# Nanobody swaps against a KaiB domain-containing protein

Target, a KaiB domain-containing protein from the Patescibacteria group: METPAILTQVILFISKNSIYTEITLREFKTVILELEKSQPFKAEIIDINERPDLAEKYKIEATPTLIIGNKRFIGEPKAEDILRIVQSDTLSLPT

Starting nanobody, numbered sequentially along its chain: QVQLVESGGGLVQAGGSLRLSCAASGFTSDDYSVHWYRQAPGKEREWVAAIYSRFGSTHYADSVKGRFTISRDNAKNTVYLQMNSLKPEDTAVYYCNVWIFRIDPDVRDYWGQGTQVTVSA

Modelled complex:
Amino acid sequence: METPAILTQVILFISKNSIYTEITLREFKTVILELEKSQPFKAEIIDINERPDLAEKYKIEATPTLIIGNKRFIGEPKAEDILRIVQSDTLSLPT
Amino acid sequence: QVQLVESGGGLVQAGGSLRLSCAASGFTSDDYSVHWYRQAPGKEREWVAAIYSRFGSTHYADSVKGRFTISRDNAKNTVYLQMNSLKPEDTAVYYCNVWIFRIDPDVRDYWGQGTQVTVSA
């Protein structure tokens, strides 16, 4: 539940039998590879069919759904769009 | 079978140094991260540092920044945590944690058994 303030929670909910899963994971990999350059995170990939309890806890009504910190992205991820939103709100103050 | 073996813990005086090792085996992914966590008696486990395999990015908790350095030796499949300027509050069991990214989702989170670090005043 609680993620330390400096460790961003990242959760991707999928259905692993979907014909789009490989594309989804490729876009997700792009997101996490760029995110790791700026901040620490802990990432999980959850198959809603194996963990229906977690799908219910997080109110997952469609797959894929990507949670990054307090942001939620529903539908097939587009890495460029996700990163634009996440990085505009993430402050690692260099000073 | 993924296996993680921590070593390098021990008793050290305040101001001293230790190097922890996490030797990893049993996986072939090029995309993973290695994290160090620590847990002091009566406290919650806290994140300490991470290193990411693809670009070698490193990150540190504020409480250890400037004193601890995480590094990786690819030839040995080993991650190190160099701990300098140790303080009594660094006393804890240190855990190695490996997260492996895989396209076919399965178990991706692996933990070592921990190694004790004790820093005397």

All structures and binding effects here are computed predictions, not measurements.

## D31R

Problem: Would a D31R variant outcompete the starting design, our first template?

Solution: No, it is predicted to lose. In the binder's CDR1, D31 forms a salt bridge with K29 on a target helix. The variant has no reliable pose, plausibly because arginine turns that attraction into repulsion. D31 stays.

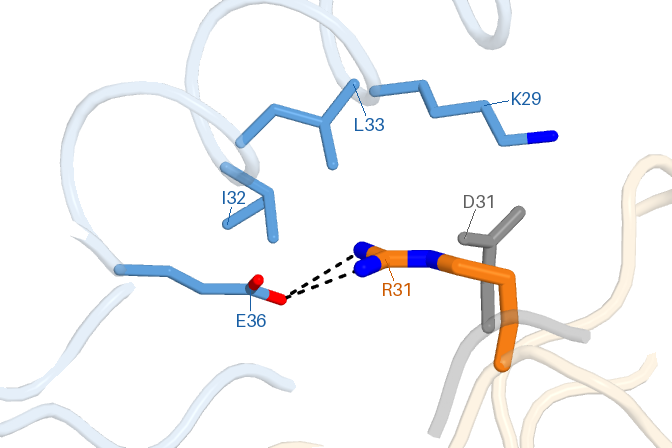
D31R with target K29, I32, L33 and E36, showing the old side chain in gray, the new in orange and the target's residues in blue. The close-ups each come from a single predicted structure, whose polar contacts are dashed; the text goes by what most predictions agree on, which may be fewer bonds.

## R102T

Problem: Following R102T in CDR3, how does binding compare with the template's?

Solution: It is predicted to improve. R102 only grazes the target's L25, and T102 only grazes I45. The benefit may be indirect, with the smaller, neutral residue letting the loop settle: binder I103 now packs against target I14, and binder R108 hydrogen-bonds to the backbone of target I45. This variant becomes the template.

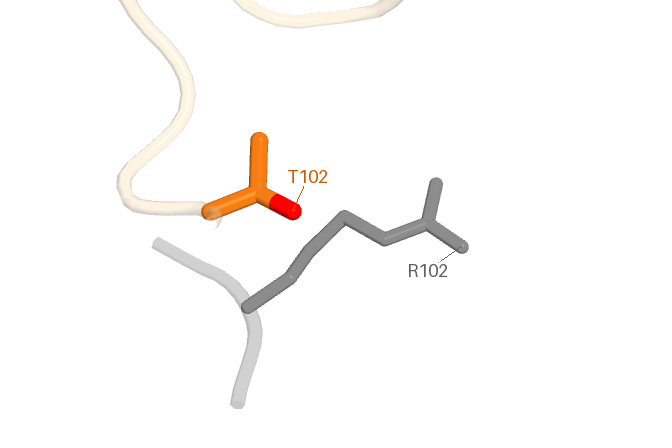
R102T, with no target residue near enough to draw.

## S57Q and W99F

Problem: If built, would a variant with S57Q and W99F beat the template?

Solution: Probably not; predicted binding falls short. In CDR2, S57 rests against the target's E36. In CDR3, W99 lies against target strand residues K42 and A43, hydrogen-bonding to the A43 backbone. Phenylalanine has no side-chain hydrogen-bond donor, which may matter, but the pose is uncertain and neither swap can be blamed individually. Both are dropped.

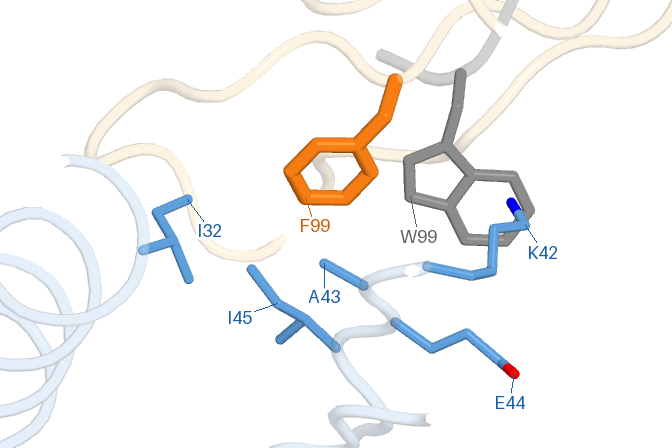
W99F with target I32, K42, A43, E44 and I45.

## Y52N

Problem: For binding, should Y52N be kept or tossed?

Solution: Toss it; predicted binding is far worse. Y52 in CDR2 packs against the target's helical E36 and strand residue F41, and hydrogen-bonds to the F41 backbone. No convincing pose emerges with asparagine, which probably lacks the reach and flat surface for both jobs.

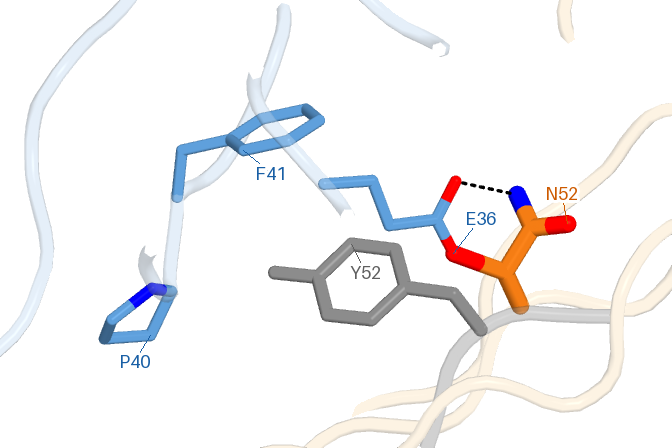
Y52N with target E36, P40 and F41.

## D109A

Problem: Does D109A make the complex less stable?

Solution: Yes, predicted stability falls. In this template, CDR3's D109 just brushes the target's K42, while alanine makes no lasting contact. Even a loosely placed negative charge may help near this lysine, so D109 stays.

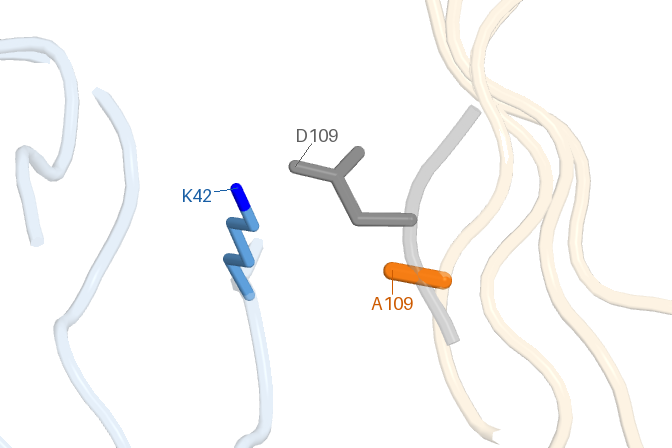
D109A with target K42.

## H59D

Problem: Does H59D compromise binding relative to the template?

Solution: Yes, severely, the prediction says. H59 in CDR2 hydrogen-bonds to the backbone of target E36 and lies along S38, Q39 and P40, where the helix gives way to a loop. The variant finds no dependable pose. Aspartate lacks the ring, normally cannot donate a side-chain hydrogen bond and brings negative charge near E36; any of these could hurt. H59 stays.

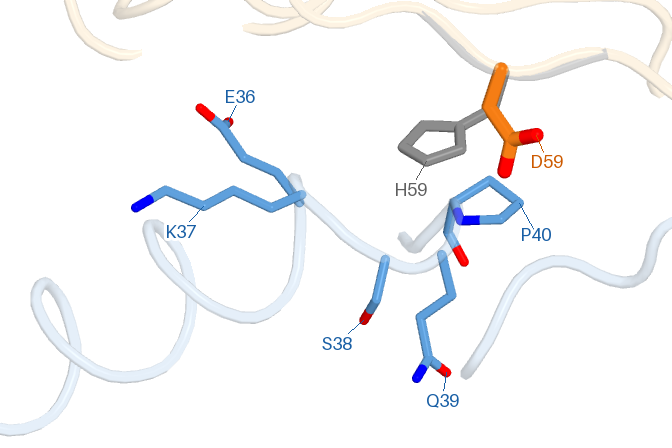
H59D, laid onto the earlier design's pose, with target E36, K37, S38, Q39 and P40.

## D31Y and Y52K

Problem: Would a variant with D31Y and Y52K outcompete the template?

Solution: No, it is expected to lose badly. D31Y removes CDR1's salt-bridging partner for target K29, and Y52K removes the CDR2 ring that sits against target E36 and F41. Lysine could in principle pair with E36, but no trustworthy pose appears. The loss cannot be apportioned between the swaps, and both are dropped.

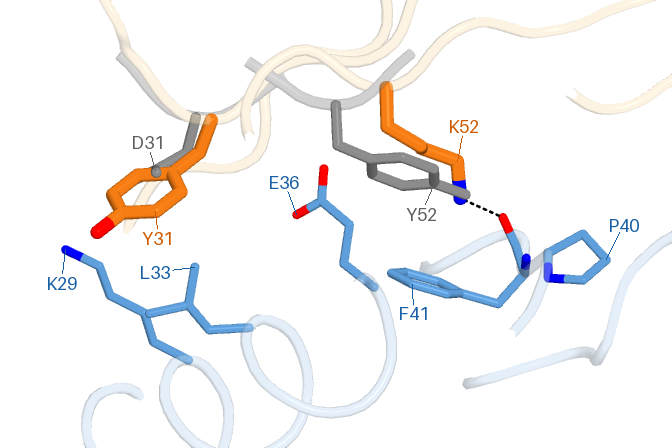
Y52K and D31Y with target K29, L33, E36, P40 and F41.

## R108S

Problem: After R108S, how does binding compare with the template's?

Solution: It is predicted to be comparable. CDR3 loses R108's hydrogen bond to the target's I45 backbone, and serine makes no steady contact. Meanwhile, binder W99 gains packing against target I32. The bond seems dispensable, or its loss is offset. The template keeps R108.

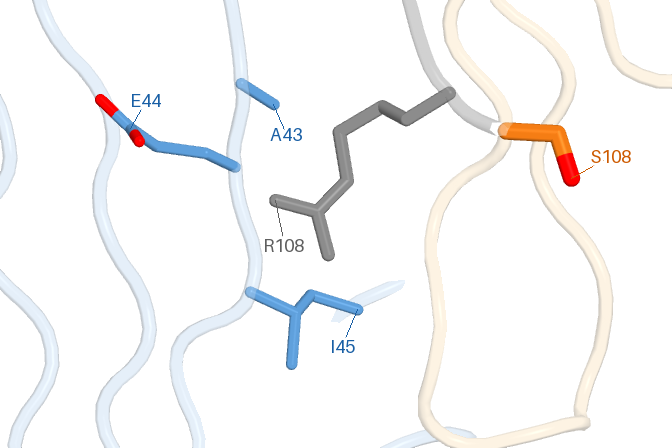
R108S with target A43, E44 and I45.

## F101Y

Problem: If built, would an F101Y variant beat the template?

Solution: Probably not; their predicted binding is about even. F101 in CDR3 packs against I32 on the target's helix. Tyrosine preserves that contact and also reaches A43, while binder F55 gains packing and a backbone hydrogen bond with target E36. These additions bring no clear benefit, suggesting that either ring serves. F101 stays.

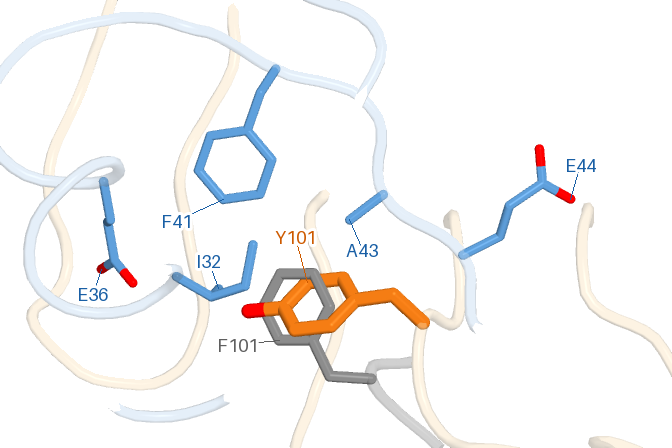
F101Y with target I32, E36, F41, A43 and E44.

## S57F

Problem: For binding, should S57F be kept or tossed?

Solution: Keep it; predicted binding improves. Serine at this CDR2 position touches only the target's E36. Phenylalanine covers both E36 and K37, while binder F55 gives up its own K37 contact. These charged target side chains have hydrocarbon stems, which a broad ring plausibly covers well. This variant becomes the template.

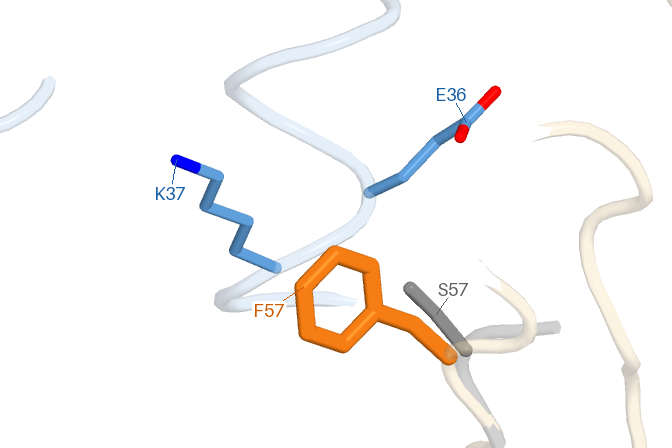
S57F with target E36 and K37.

## Y52Q and N97W

Problem: Do Y52Q and N97W together make the complex less stable?

Solution: Yes, much less stable in the prediction. Q52 in CDR2 still touches target E36 and F41 but loses tyrosine's bond to the F41 backbone. In CDR3, W97 merely packs against target K42, where N97 makes a hydrogen bond.

The pose shifts, and binder W99 and R108 lose their bonds to the target's strand backbone. New contacts, including a hydrogen bond from binder S53 to target E36, apparently cannot compensate. Either swap may be responsible, and both are dropped.

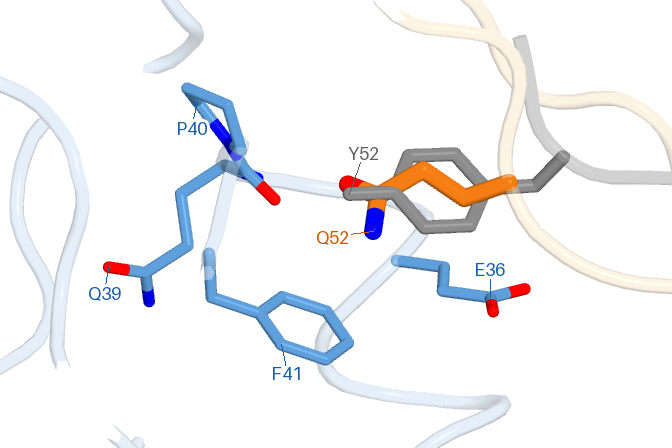
Y52Q with target E36, Q39, P40 and F41.

## V34I and W99N

Problem: Do V34I and W99N compromise binding relative to the template?

Solution: No, they are a predicted improvement. Neither valine nor isoleucine at CDR1 position 34 steadily touches the target. In CDR3, N99 gives up tryptophan's packing on target A43 but retains the K42 contact and the hydrogen bond to the A43 backbone. A compact donor may fit this strand more easily, or I34 may help from within the nanobody. Neither is tested alone, and both enter the template.

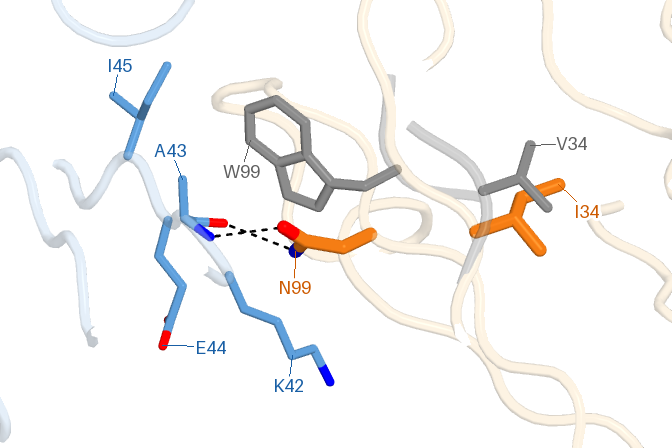
W99N and V34I with target K42, A43, E44 and I45.

## D109T

Problem: Would a D109T variant outcompete the template?

Solution: No, it is expected to lose. In this template, CDR3's D109 forms a salt bridge with target K42 and touches M1. Threonine only skims K42, though binder H59 gains a bond to the target's Q39 backbone. As with alanine, the missing negative charge is the likely cost. D109 stays.

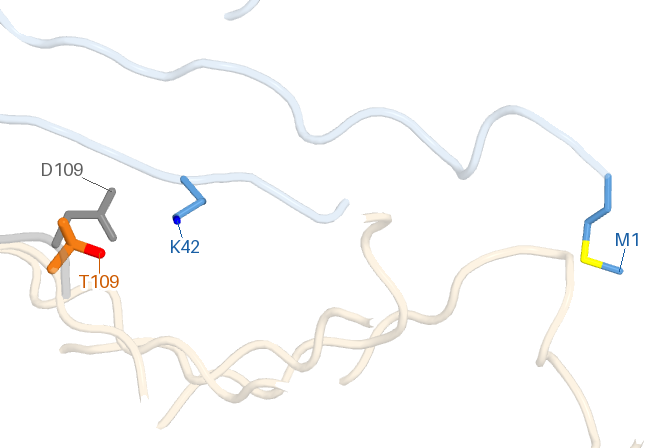
D109T with target M1 and K42.

## R54T

Problem: Following R54T, how does binding compare with the template's?

Solution: It is predicted to be much the same. R54 in CDR2 packs against target L33 but puts a positive charge near K29. Threonine keeps the packing and removes the like charge, while binder R108 loses contact with target E44. The repulsion may be weak, or the effects may cancel. R54 stays.

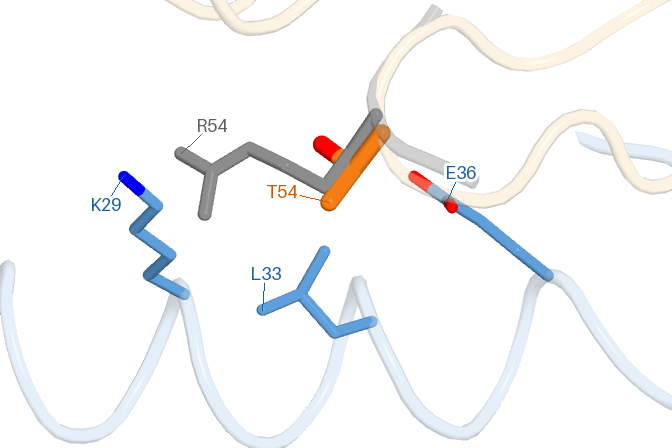
R54T with target K29, L33 and E36.

## N99F

Problem: If built, would an N99F variant beat the template?

Solution: Probably not; predicted binding falls far short. Phenylalanine at this CDR3 position packs against target A43 and I45 but loses asparagine's K42 contact and bond to the A43 backbone. The pose shifts: binder N97 loses its bond to K42, and binder F101 leaves target F41 and A43 and meets K29. A hydrogen-bond donor here probably holds the loop in register, something both tryptophan and asparagine can do. N99 stays.

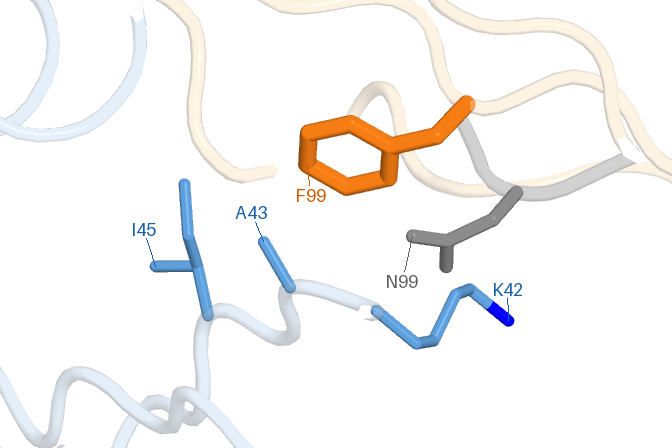
N99F with target K42, A43 and I45.

## N99W and T102R

Problem: For binding, should N99W and T102R be kept or tossed?

Solution: Toss them; predicted binding is far worse. Both restore starting CDR3 residues. W99 keeps the bond to the target's A43 backbone and packs against K42, A43 and E44, while R102 lacks even threonine's light touch on I45. Binder F101 loses target I32 and F41, and binder I103 loses target I14. Together, the larger side chains seem to unseat the loop's hydrophobic residues, though their separate effects here are unknown.

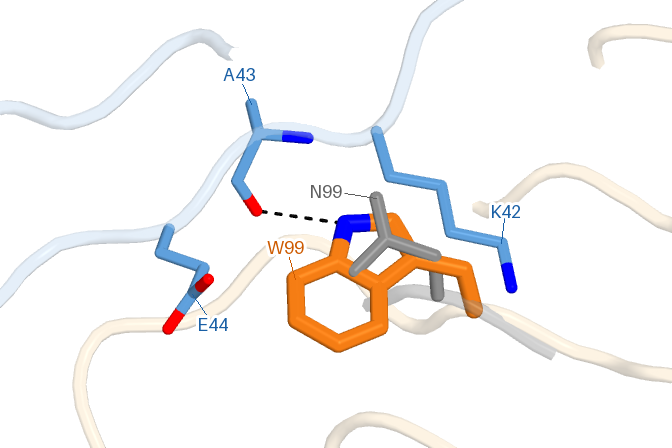
N99W with target K42, A43 and E44.

## The resulting design

The best design carries V34I, S57F, W99N and R102T: QVQLVESGGGLVQAGGSLRLSCAASGFTSDDYSIHWYRQAPGKEREWVAAIYSRFGFTHYADSVKGRFTISRDNAKNTVYLQMNSLKPEDTAVYYCNVNIFTIDPDVRDYWGQGTQVTVSA

It is predicted to bind far better than the starting nanobody, with moderate confidence in the modelled interface.

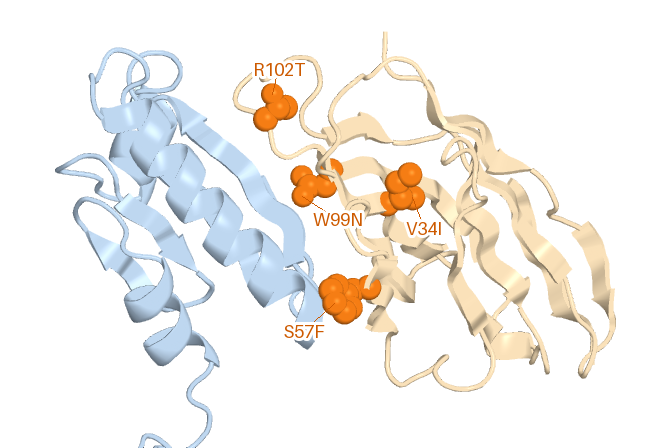
The whole final complex, with the target pale blue, the binder pale orange and side chains that differ from the start as orange spheres.

## What this target wants

The predictions favor hydrogen bonds to the target's backbone, made by binder Y52 at F41, H59 at E36 and a donor such as N99 at A43. They also favor an aromatic ring at binder position 57, over target E36 and K37, and acidic residues at 31 and 109, facing target K29 and K42.

In CDR3, the favored arrangement has phenylalanine or tyrosine at 101 against target I32, and a small threonine at 102, which seems to help I103 reach target I14. Binder framework residues Y37 and W47 and CDR1's H35 pack against the target's N-terminal stretch, but their importance is untested. Positions 54 and 108 tolerate the small polar residues tried.

The predictions argue against replacing Y52 with a nonaromatic polar residue, removing the acid at 31 or 109, or placing aspartate at 59, phenylalanine at 99 or arginine at 102.